# Nanobody variants against a bacterial ubiquitin Mut7-C domain-containing protein

Target sequence: MKLKVKLVSIFAKYAKEDEDGLTRIEGPATVRGLAEYLGLPIKRVRIVTVNGRQGNLQTALSDGDEVYIFPPAIGGG

Starting nanobody, numbered sequentially rather than by an antibody scheme: EVQLLESGGGEVQPGGSLRLSCAASGFTISDNYMSWYRQAPGKQREWVSTILNIGEIVYAESVKGRFTISRDNAKNTLYLQMSSLRAEDTAVYYCAKFDDDDDDDDYELNYYWGQGTLVTVKP

Modelled complex:
């Protein structure tokens, strides 16, 4: 499947995009499967949207999905 | 202790503009990721925009170029400037904060939500 993956802030360096800016992964896949393919630190993948909906590591992905992955907040409260 | 209070919703014509505010207390907004979400009747809650603690801004594609997220750290207040409004923008708009500063051993996320402010775009 081909995904529109947007990796925010410090996660941007993990991007693996083709010439069209798309990320290709084998299906079936979840956000966890995508994160593992990209080499993201799984414990830090908590803030995710899929097609504008709040997601998580268990969220199933379909071809053409738009996925935003944010790192955890850097400053502690 | 953490409180978020949205305001500024109302009724507008298509193409109109509104500015939403979210007054925060119990935490410092500039130390956190702050987000806007919206929920139309009968639909799931939809992400709109996020401003990161470092000031980086991200928008959902459906609102990019029409909405502007900002914050006033002195007033501890988050804003959403909406323009070129369309019927599909009709929703209750929520301000949100993640509680993600403890540990990272599980997948549980704690969101703090406001009560929401209604935006209605008339035909």
């Amino acid at each position: 499947m081909k995904l529109k993956v947007k990796l925010v802030s410090i996660f941007a360096k993990y991007a693996k995009e083709d010439e069209d800016g798309l990320t290709r992964i084998e299906g079936p896949a979840t956000v966890r499967g995508l994160a593992e393919y990209l080499g993201l630190p799984i414990k830090r993948v908590r803030i995710v949207t899929v097609n504008g909906r709040q997601g998580n590591l268990q969220t199933a992905l379909s071809d053409g999905d738009e996925v935003y992955i944010f790192p955890p907040a850097i400053g502690g409260g | 202790e953490v409180q978020l209070l949205e305001s500024g919703g109302g009724e507008v014509q298509p193409g109109g503009s509104l500015r939403l505010s979210c007054a925060a207390s119990g935490f410092t907004i500039s130390d956190n990721y702050m987000s806007w979400y919206r929920q139309a009747p009968g639909k799931q809650r939809e992400w709109v925009s996020t401003i990161l603690n470092i000031g980086e801004i991200v928008y959902a594609e459906s609102v990019k170029g029409r909405f502007t997220i900002s914050r006033d750290n002195a007033k501890n207040t988050l804003y959403l400037q909406m323009s070129s409004l369309r019927a599909e923008d009709t929703a209750v708009y929520y301000c949100a904060k993640f509680d993600d500063d403890d540990d990272d051993d599980d997948y549980e996320l704690n969101y703090y939500w406001g009560q929401g402010t209604l935006v209605t775009v008339k035909p």

All structures here are predicted, and every outcome is computed from their interfaces rather than measured.

## Tyr33 to Leu and Asp105 to Gly

Problem: With the starting nanobody as the reference, how do Tyr33 to Leu in CDR1 and Asp105 to Gly in CDR3 fare?

Solution: The variant ranks far higher and becomes the reference. Leu33 gives up tyrosine's hydrogen bonds to the backbone of target Pro71 and Pro72, but stays against target Ile47 and reaches Phe70. Nearby, binder Asn53 and Ile54 gain contacts along target Ala73 and Ile74. The smaller side chain may let CDR2 settle closer. Position 105 has no lasting contact either way, though a contribution from glycine cannot be excluded.

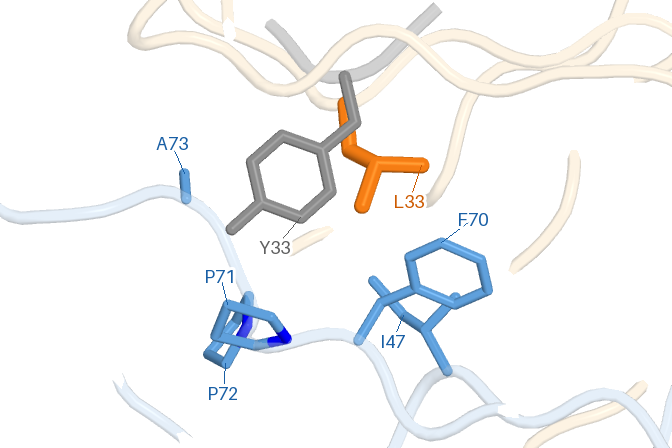
Tyr33 to Leu, with the old side chain gray, the new one orange, and target Ile47, Phe70, Pro71, Pro72 and Ala73 blue. The close-ups each come from a single predicted structure, whose polar contacts are dashed; the description keeps to bonds found in a majority of the models.

## Tyr59 to Ala and Tyr107 to Gly

Problem: What follows from Tyr59 to Ala in CDR2 and Tyr107 to Gly in CDR3?

Solution: Predicted affinity is about unchanged, and the reference stays. Either residue at binder position 59 only grazes target Tyr68. Tyr107 rests against target Arg46 and Asn56, whereas glycine just brushes Asn56. Both rings appear dispensable.

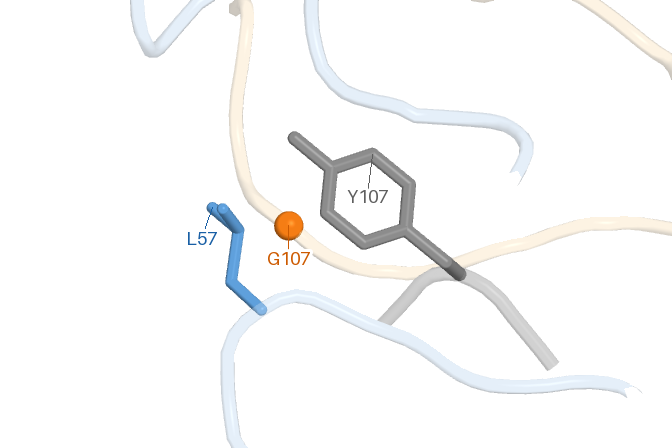
Tyr107 to Gly near target Leu57, with the old binder overlaid on the new pose.

## Thr50 to Phe and Phe98 to Asp

Problem: Where does a variant with Thr50 to Phe in CDR2 and Phe98 to Asp in CDR3 rank?

Solution: It ranks far lower, with no reliable pose. In the reference, Thr50 meets target Phe70, and Phe98 lies against target Arg46 and Ile47. A ring may crowd the first site, and a charge may be costly beside isoleucine.

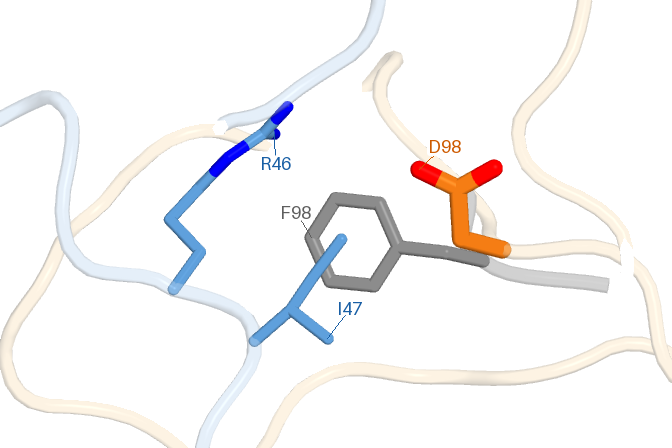
Phe98 to Asp beside target Arg46 and Ile47.

## Leu52 to Phe and Phe98 to His

Problem: What do Leu52 to Phe in CDR2 and Phe98 to His do together?

Solution: Predicted affinity decreases sharply, and the binder cannot be placed with confidence. Leu52 fits against target Val8 and Pro71, where phenylalanine may be too bulky. Histidine would offer target Ile47 a more polar partner. Either replacement could be responsible.

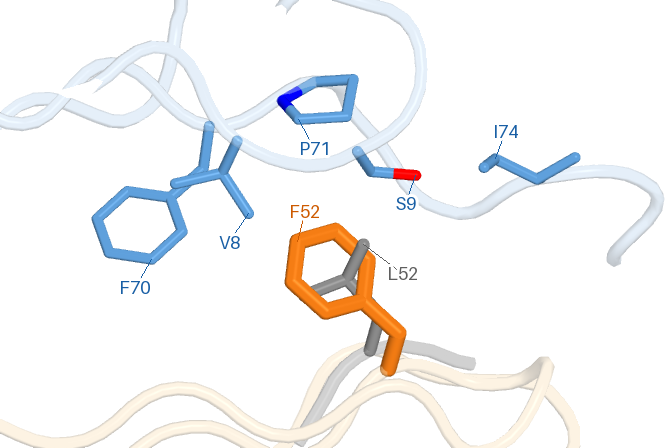
Leu52 to Phe among target Val8, Ser9, Phe70, Pro71 and Ile74.

## Leu52 to Tyr and Asn53 to Trp

Problem: How does the binder respond to Leu52 to Tyr and Asn53 to Trp, adjacent in CDR2?

Solution: The variant ranks far lower, and its pose is uncertain. It replaces both the leucine against target Val8 and Pro71 and the asparagine that hydrogen-bonds to the backbone of target Ile74. Two large rings plausibly overfill this stretch.

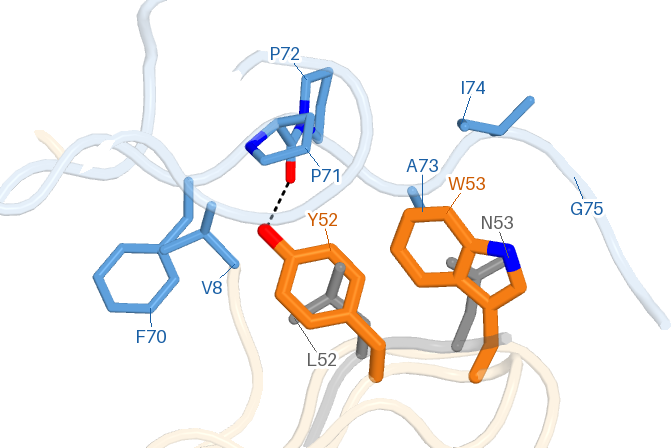
Leu52 to Tyr and Asn53 to Trp, with target Val8 and the stretch from Phe70 through Gly75.

## Val58 to His and Asn110 to Glu

Problem: What is the effect of Val58 to His in CDR2 with Asn110 to Glu in CDR3?

Solution: Predicted affinity decreases. Val58 touches target Val8, Tyr68 and Phe70; histidine loses Tyr68, and binder Glu56 leaves target Ser9. Position 110 gives up only a faint contact with target Arg46, so a polar ring on the hydrophobic patch seems the likelier cause.

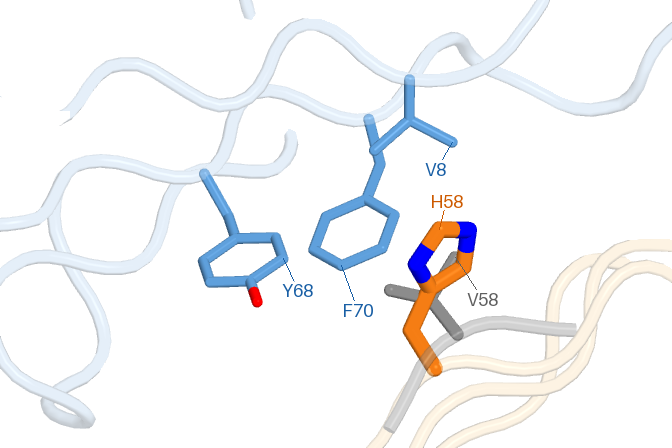
Val58 to His against target Val8, Tyr68 and Phe70.

## Asn53 to Asp and Leu109 to Ala

Problem: How do Asn53 to Asp in CDR2 and Leu109 to Ala in CDR3 compare with the reference?

Solution: This variant ranks higher, and both replacements are carried forward. Asp53 keeps the hydrogen bond to the backbone of target Ile74 and adds one to Gly75, as suits a carboxylate facing backbone NH groups. Leu109 has no stable contact, whereas the Ala109 backbone hydrogen-bonds to target Gln54. Either gain may matter.

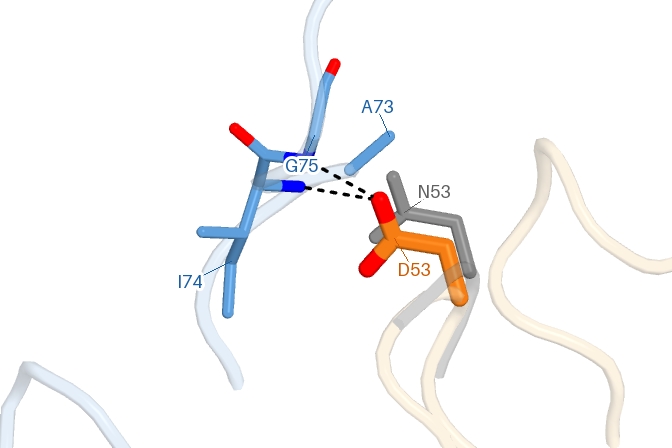
Asn53 to Asp beside target Ala73, Ile74 and Gly75.

## Leu33 to Tyr and Phe98 to Leu

Problem: What happens with Leu33 to Tyr and Phe98 to Leu?

Solution: The pair ranks lower. Tyr33 regains its hydrogen bonds to the backbone of target Pro71 and Pro72 but loses target Phe70, while binder Asp53 stops packing against target Ala73 and Ile74. Leu98 keeps target Ile47 and loses Arg46. This partial reversal of the first variant suggests that tyrosine displaces CDR2, although its effect is not isolated.

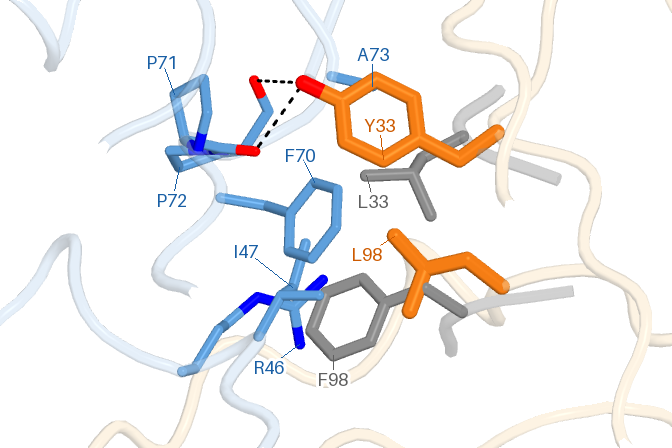
Leu33 to Tyr and Phe98 to Leu, with target Arg46, Ile47 and Phe70 through Ala73.

## Ile54 to Asn and Tyr111 to Ile

Problem: How does predicted affinity respond to Ile54 to Asn in CDR2 and Tyr111 to Ile in CDR3?

Solution: It decreases. Asn54 still touches target Ile74 and adds a hydrogen bond to Ser9, and Ile111 still meets target Gln54, but binder Phe98 loses target Arg46. The new bond may not repay the loss of a hydrophobic side chain at 54 or a broad ring at 111.

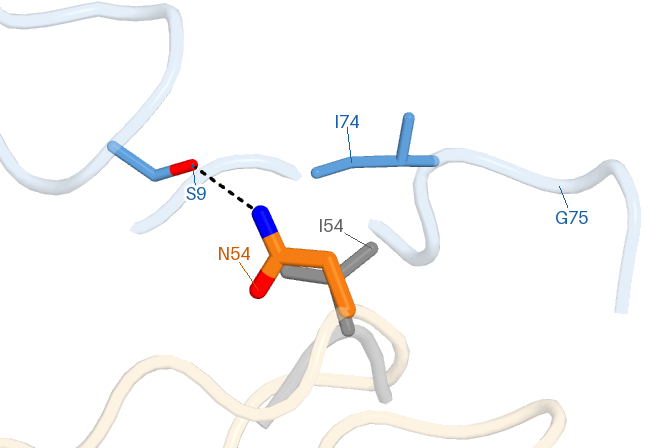
Ile54 to Asn near target Ser9, Ile74 and Gly75.

## Asp102 to Glu and Asp104 to Glu

Problem: What comes of Asp102 to Glu and Asp104 to Glu in CDR3?

Solution: The variant ranks about level, so the reference stands. Position 102 loses a backbone hydrogen bond to target Arg46, which both glutamates only skim, and binder Asp106 gains target Leu57. With charge preserved, this loop seems to tolerate longer side chains.

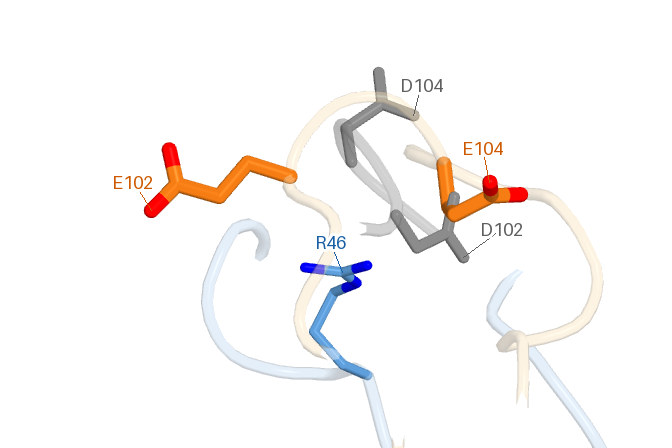
Asp102 to Glu and Asp104 to Glu near target Arg46, with the old binder overlaid on the new pose.

## Asp53 to Val and Asp102 to Trp

Problem: Where do Asp53 to Val and Asp102 to Trp leave the binder?

Solution: It ranks lower. Valine touches target Ala73, but its side chain cannot hydrogen-bond to the backbone of Ile74 or Gly75. Binder Trp102 and Ala109 gain packing against target Arg46, which apparently fails to compensate.

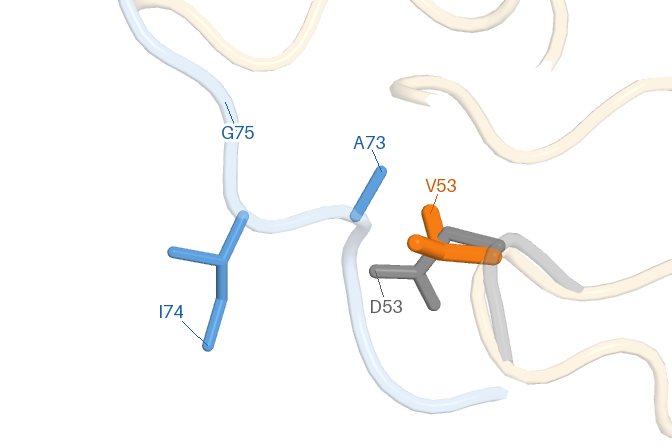
Asp53 to Val beside target Ala73, Ile74 and Gly75.

## Leu33 to Trp and Tyr107 to Leu

Problem: How does Leu33 to Trp fare alongside Tyr107 to Leu?

Solution: Predicted affinity decreases steeply, and no dependable pose emerges. Leu33 sits against target Ile47 and Phe70, while Tyr107 only brushes target Asn56 and Gln58. Since glycine is tolerated at 107 in an earlier variant, crowding by tryptophan is the more plausible explanation.

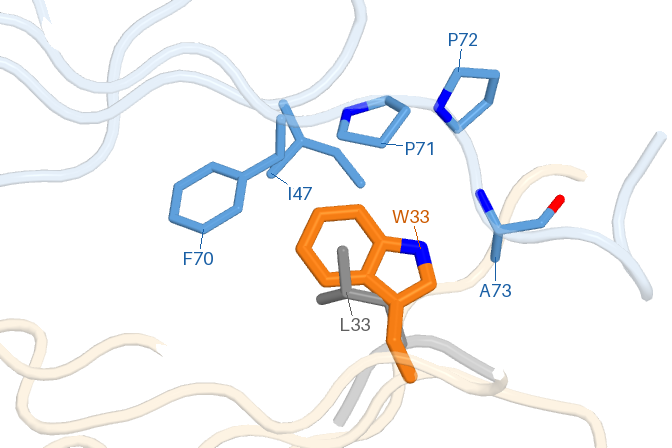
Leu33 to Trp among target Ile47 and Phe70 through Ala73.

## Glu108 to Thr and Tyr111 to Lys

Problem: What do the CDR3 replacements Glu108 to Thr and Tyr111 to Lys bring?

Solution: Together they rank lower. Position 108 remains marginal near target Gln54 and Asn56, and Lys111 still lies against Gln54. Elsewhere, binder Leu33 and Leu52 gain packing, while Asp53 loses its packing against target Ile74. These mixed contacts do not explain the result clearly.

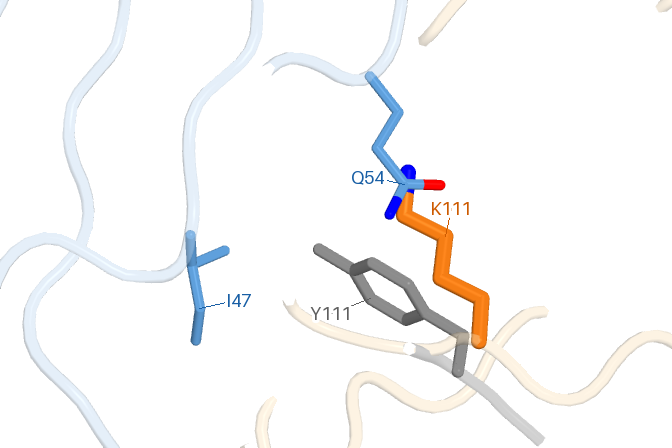
Tyr111 to Lys near target Ile47 and Gln54.

## Phe98 to Leu and Asn110 to Arg

Problem: What happens when Phe98 to Leu accompanies Asn110 to Arg?

Solution: Predicted affinity increases, making this the reference. Leu98 keeps target Ile47 and loses Arg46, and position 110 has no persistent contact before or after. Binder Leu33 trades target Ile47 for Ala73, binder Leu52 gains target Phe70, and binder Asp100 reaches target Pro72, though Asp53 loses packing against target Ile74. The gain may come from this repacking, but neither replacement is isolated. It also points toward Tyr33 as the liability in the earlier Leu98 variant.

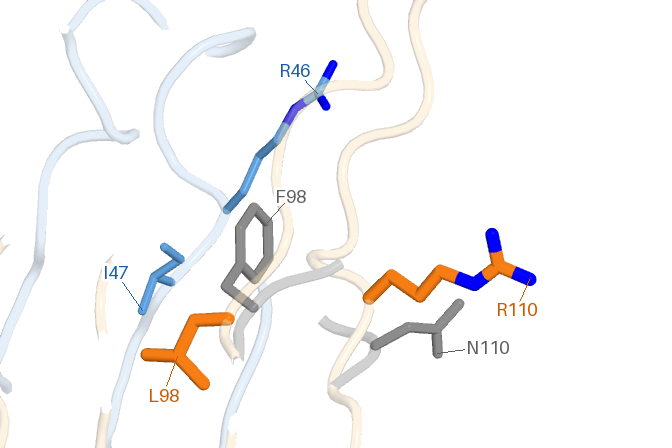
Phe98 to Leu and Asn110 to Arg, with target Arg46 and Ile47.

## Leu98 to Asp and Glu108 to Ile

Problem: How does a variant with Leu98 to Asp and Glu108 to Ile rank?

Solution: It ranks lower. Ile108 packs against target Asn56, and the backbone of binder Asp99 bonds to target Arg46, but binder Asp100 loses target Pro72. Asp98 remains against target Ile47, where shielding a carboxylate from water probably costs more than the new contacts return.

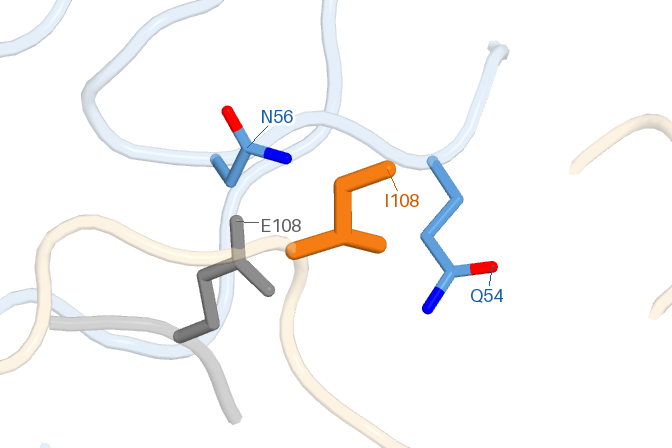
Glu108 to Ile near target Gln54 and Asn56, with the old binder overlaid on the new pose.

## Leu33 to Ile and Tyr59 to Thr

Problem: What results from Leu33 to Ile and Tyr59 to Thr?

Solution: Predicted affinity decreases. Ile33 gains target Ile47 and Pro72 but loses Phe70, and binder Leu52 loses target Phe70 and Pro71. Position 59 still only grazes target Tyr68. Isoleucine branches closer to the backbone than leucine, so shape at 33 probably matters as well as size.

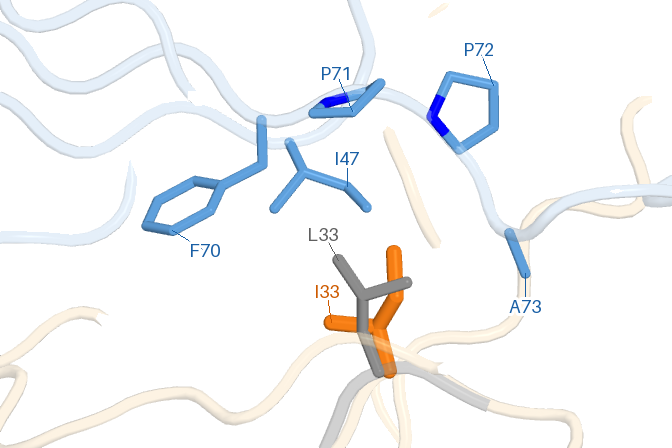
Leu33 to Ile among target Ile47 and Phe70 through Ala73.

## Asp103 to Trp and Tyr111 to Gln

Problem: How do Asp103 to Trp and Tyr111 to Gln in CDR3 affect the ranking?

Solution: The variant ranks far lower. Position 103 scarcely reaches target Arg46 either way. Gln111 exchanges packing against target Gln54 for a hydrogen bond, and binder Asp100 loses target Pro72. Every variant lacking Tyr111 ranks lower, suggesting that its ring matters, but the contacts do not explain so large a drop.

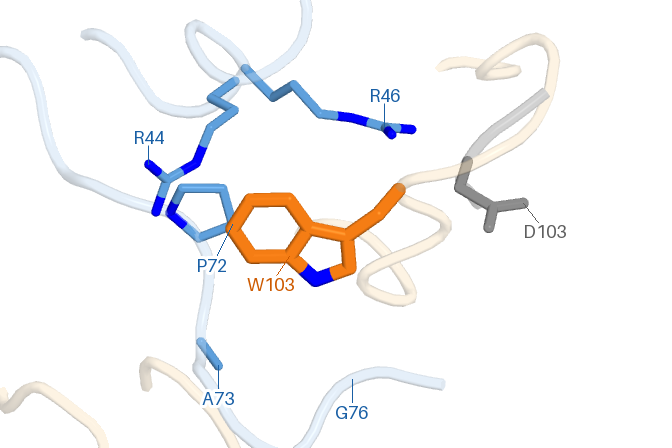
Asp103 to Trp, with target Arg44, Arg46, Pro72, Ala73 and Gly76.

## Asp53 to Tyr and Glu108 to Asn

Problem: What is the outcome of Asp53 to Tyr with Glu108 to Asn?

Solution: Predicted affinity decreases greatly. Tyr53 lies against target Ala73 and Ile74 but lacks the hydrogen bonds to the Ile74 and Gly75 backbone, and binder Leu52 loses target Phe70. Position 108 sheds only faint contacts with target Arg46 and Asn56. As with valine at 53, packing seems a poor substitute for those bonds.

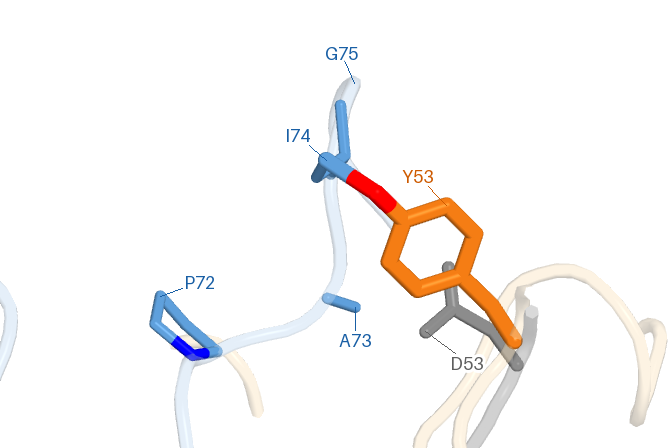
Asp53 to Tyr beside target Pro72, Ala73, Ile74 and Gly75.

## The highest-ranked design

The best design combines Tyr33 to Leu, Asn53 to Asp, Phe98 to Leu, Asp105 to Gly, Leu109 to Ala and Asn110 to Arg. It ranks far higher than the start, and its interface is predicted with confidence.

Final sequence: EVQLLESGGGEVQPGGSLRLSCAASGFTISDNLMSWYRQAPGKQREWVSTILDIGEIVYAESVKGRFTISRDNAKNTLYLQMSSLRAEDTAVYYCAKLDDDDDDGDYEARYYWGQGTLVTVKP

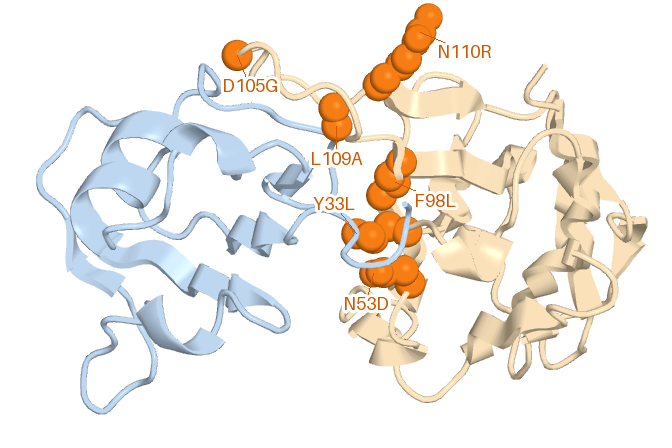
The whole final complex, with the target pale blue, the binder pale orange, and side chains that differ from the start as orange spheres.

## What this target wants from a binder

The predictions favor compact, largely nonpolar side chains around target Val8, Ile47, Tyr68 and Phe70: leucine at binder positions 33, 52 and 98, with Thr50 and Val58. Along target Ala73 through Gly75, they favor a small hydrogen-bond acceptor at binder position 53, aspartate in the best design, beside hydrophobic Ile54. Binder Tyr111 is the preferred partner for target Gln54.

In the binder's framework, Trp47 covers target Thr49, Gly52, Tyr68 and Phe70, and Gln44 hydrogen-bonds to target Arg53, though neither is varied. Binder positions 59, 102, 104 and 107 appear more forgiving.

Because replacements come in pairs, these preferences are inferences. The predictions disfavor aromatic bulk at binder positions 33, 50, 52 and 53, beta-branched residues at 33 and 53, polar or charged residues at 54, 58 and 98, and loss of the ring at 111.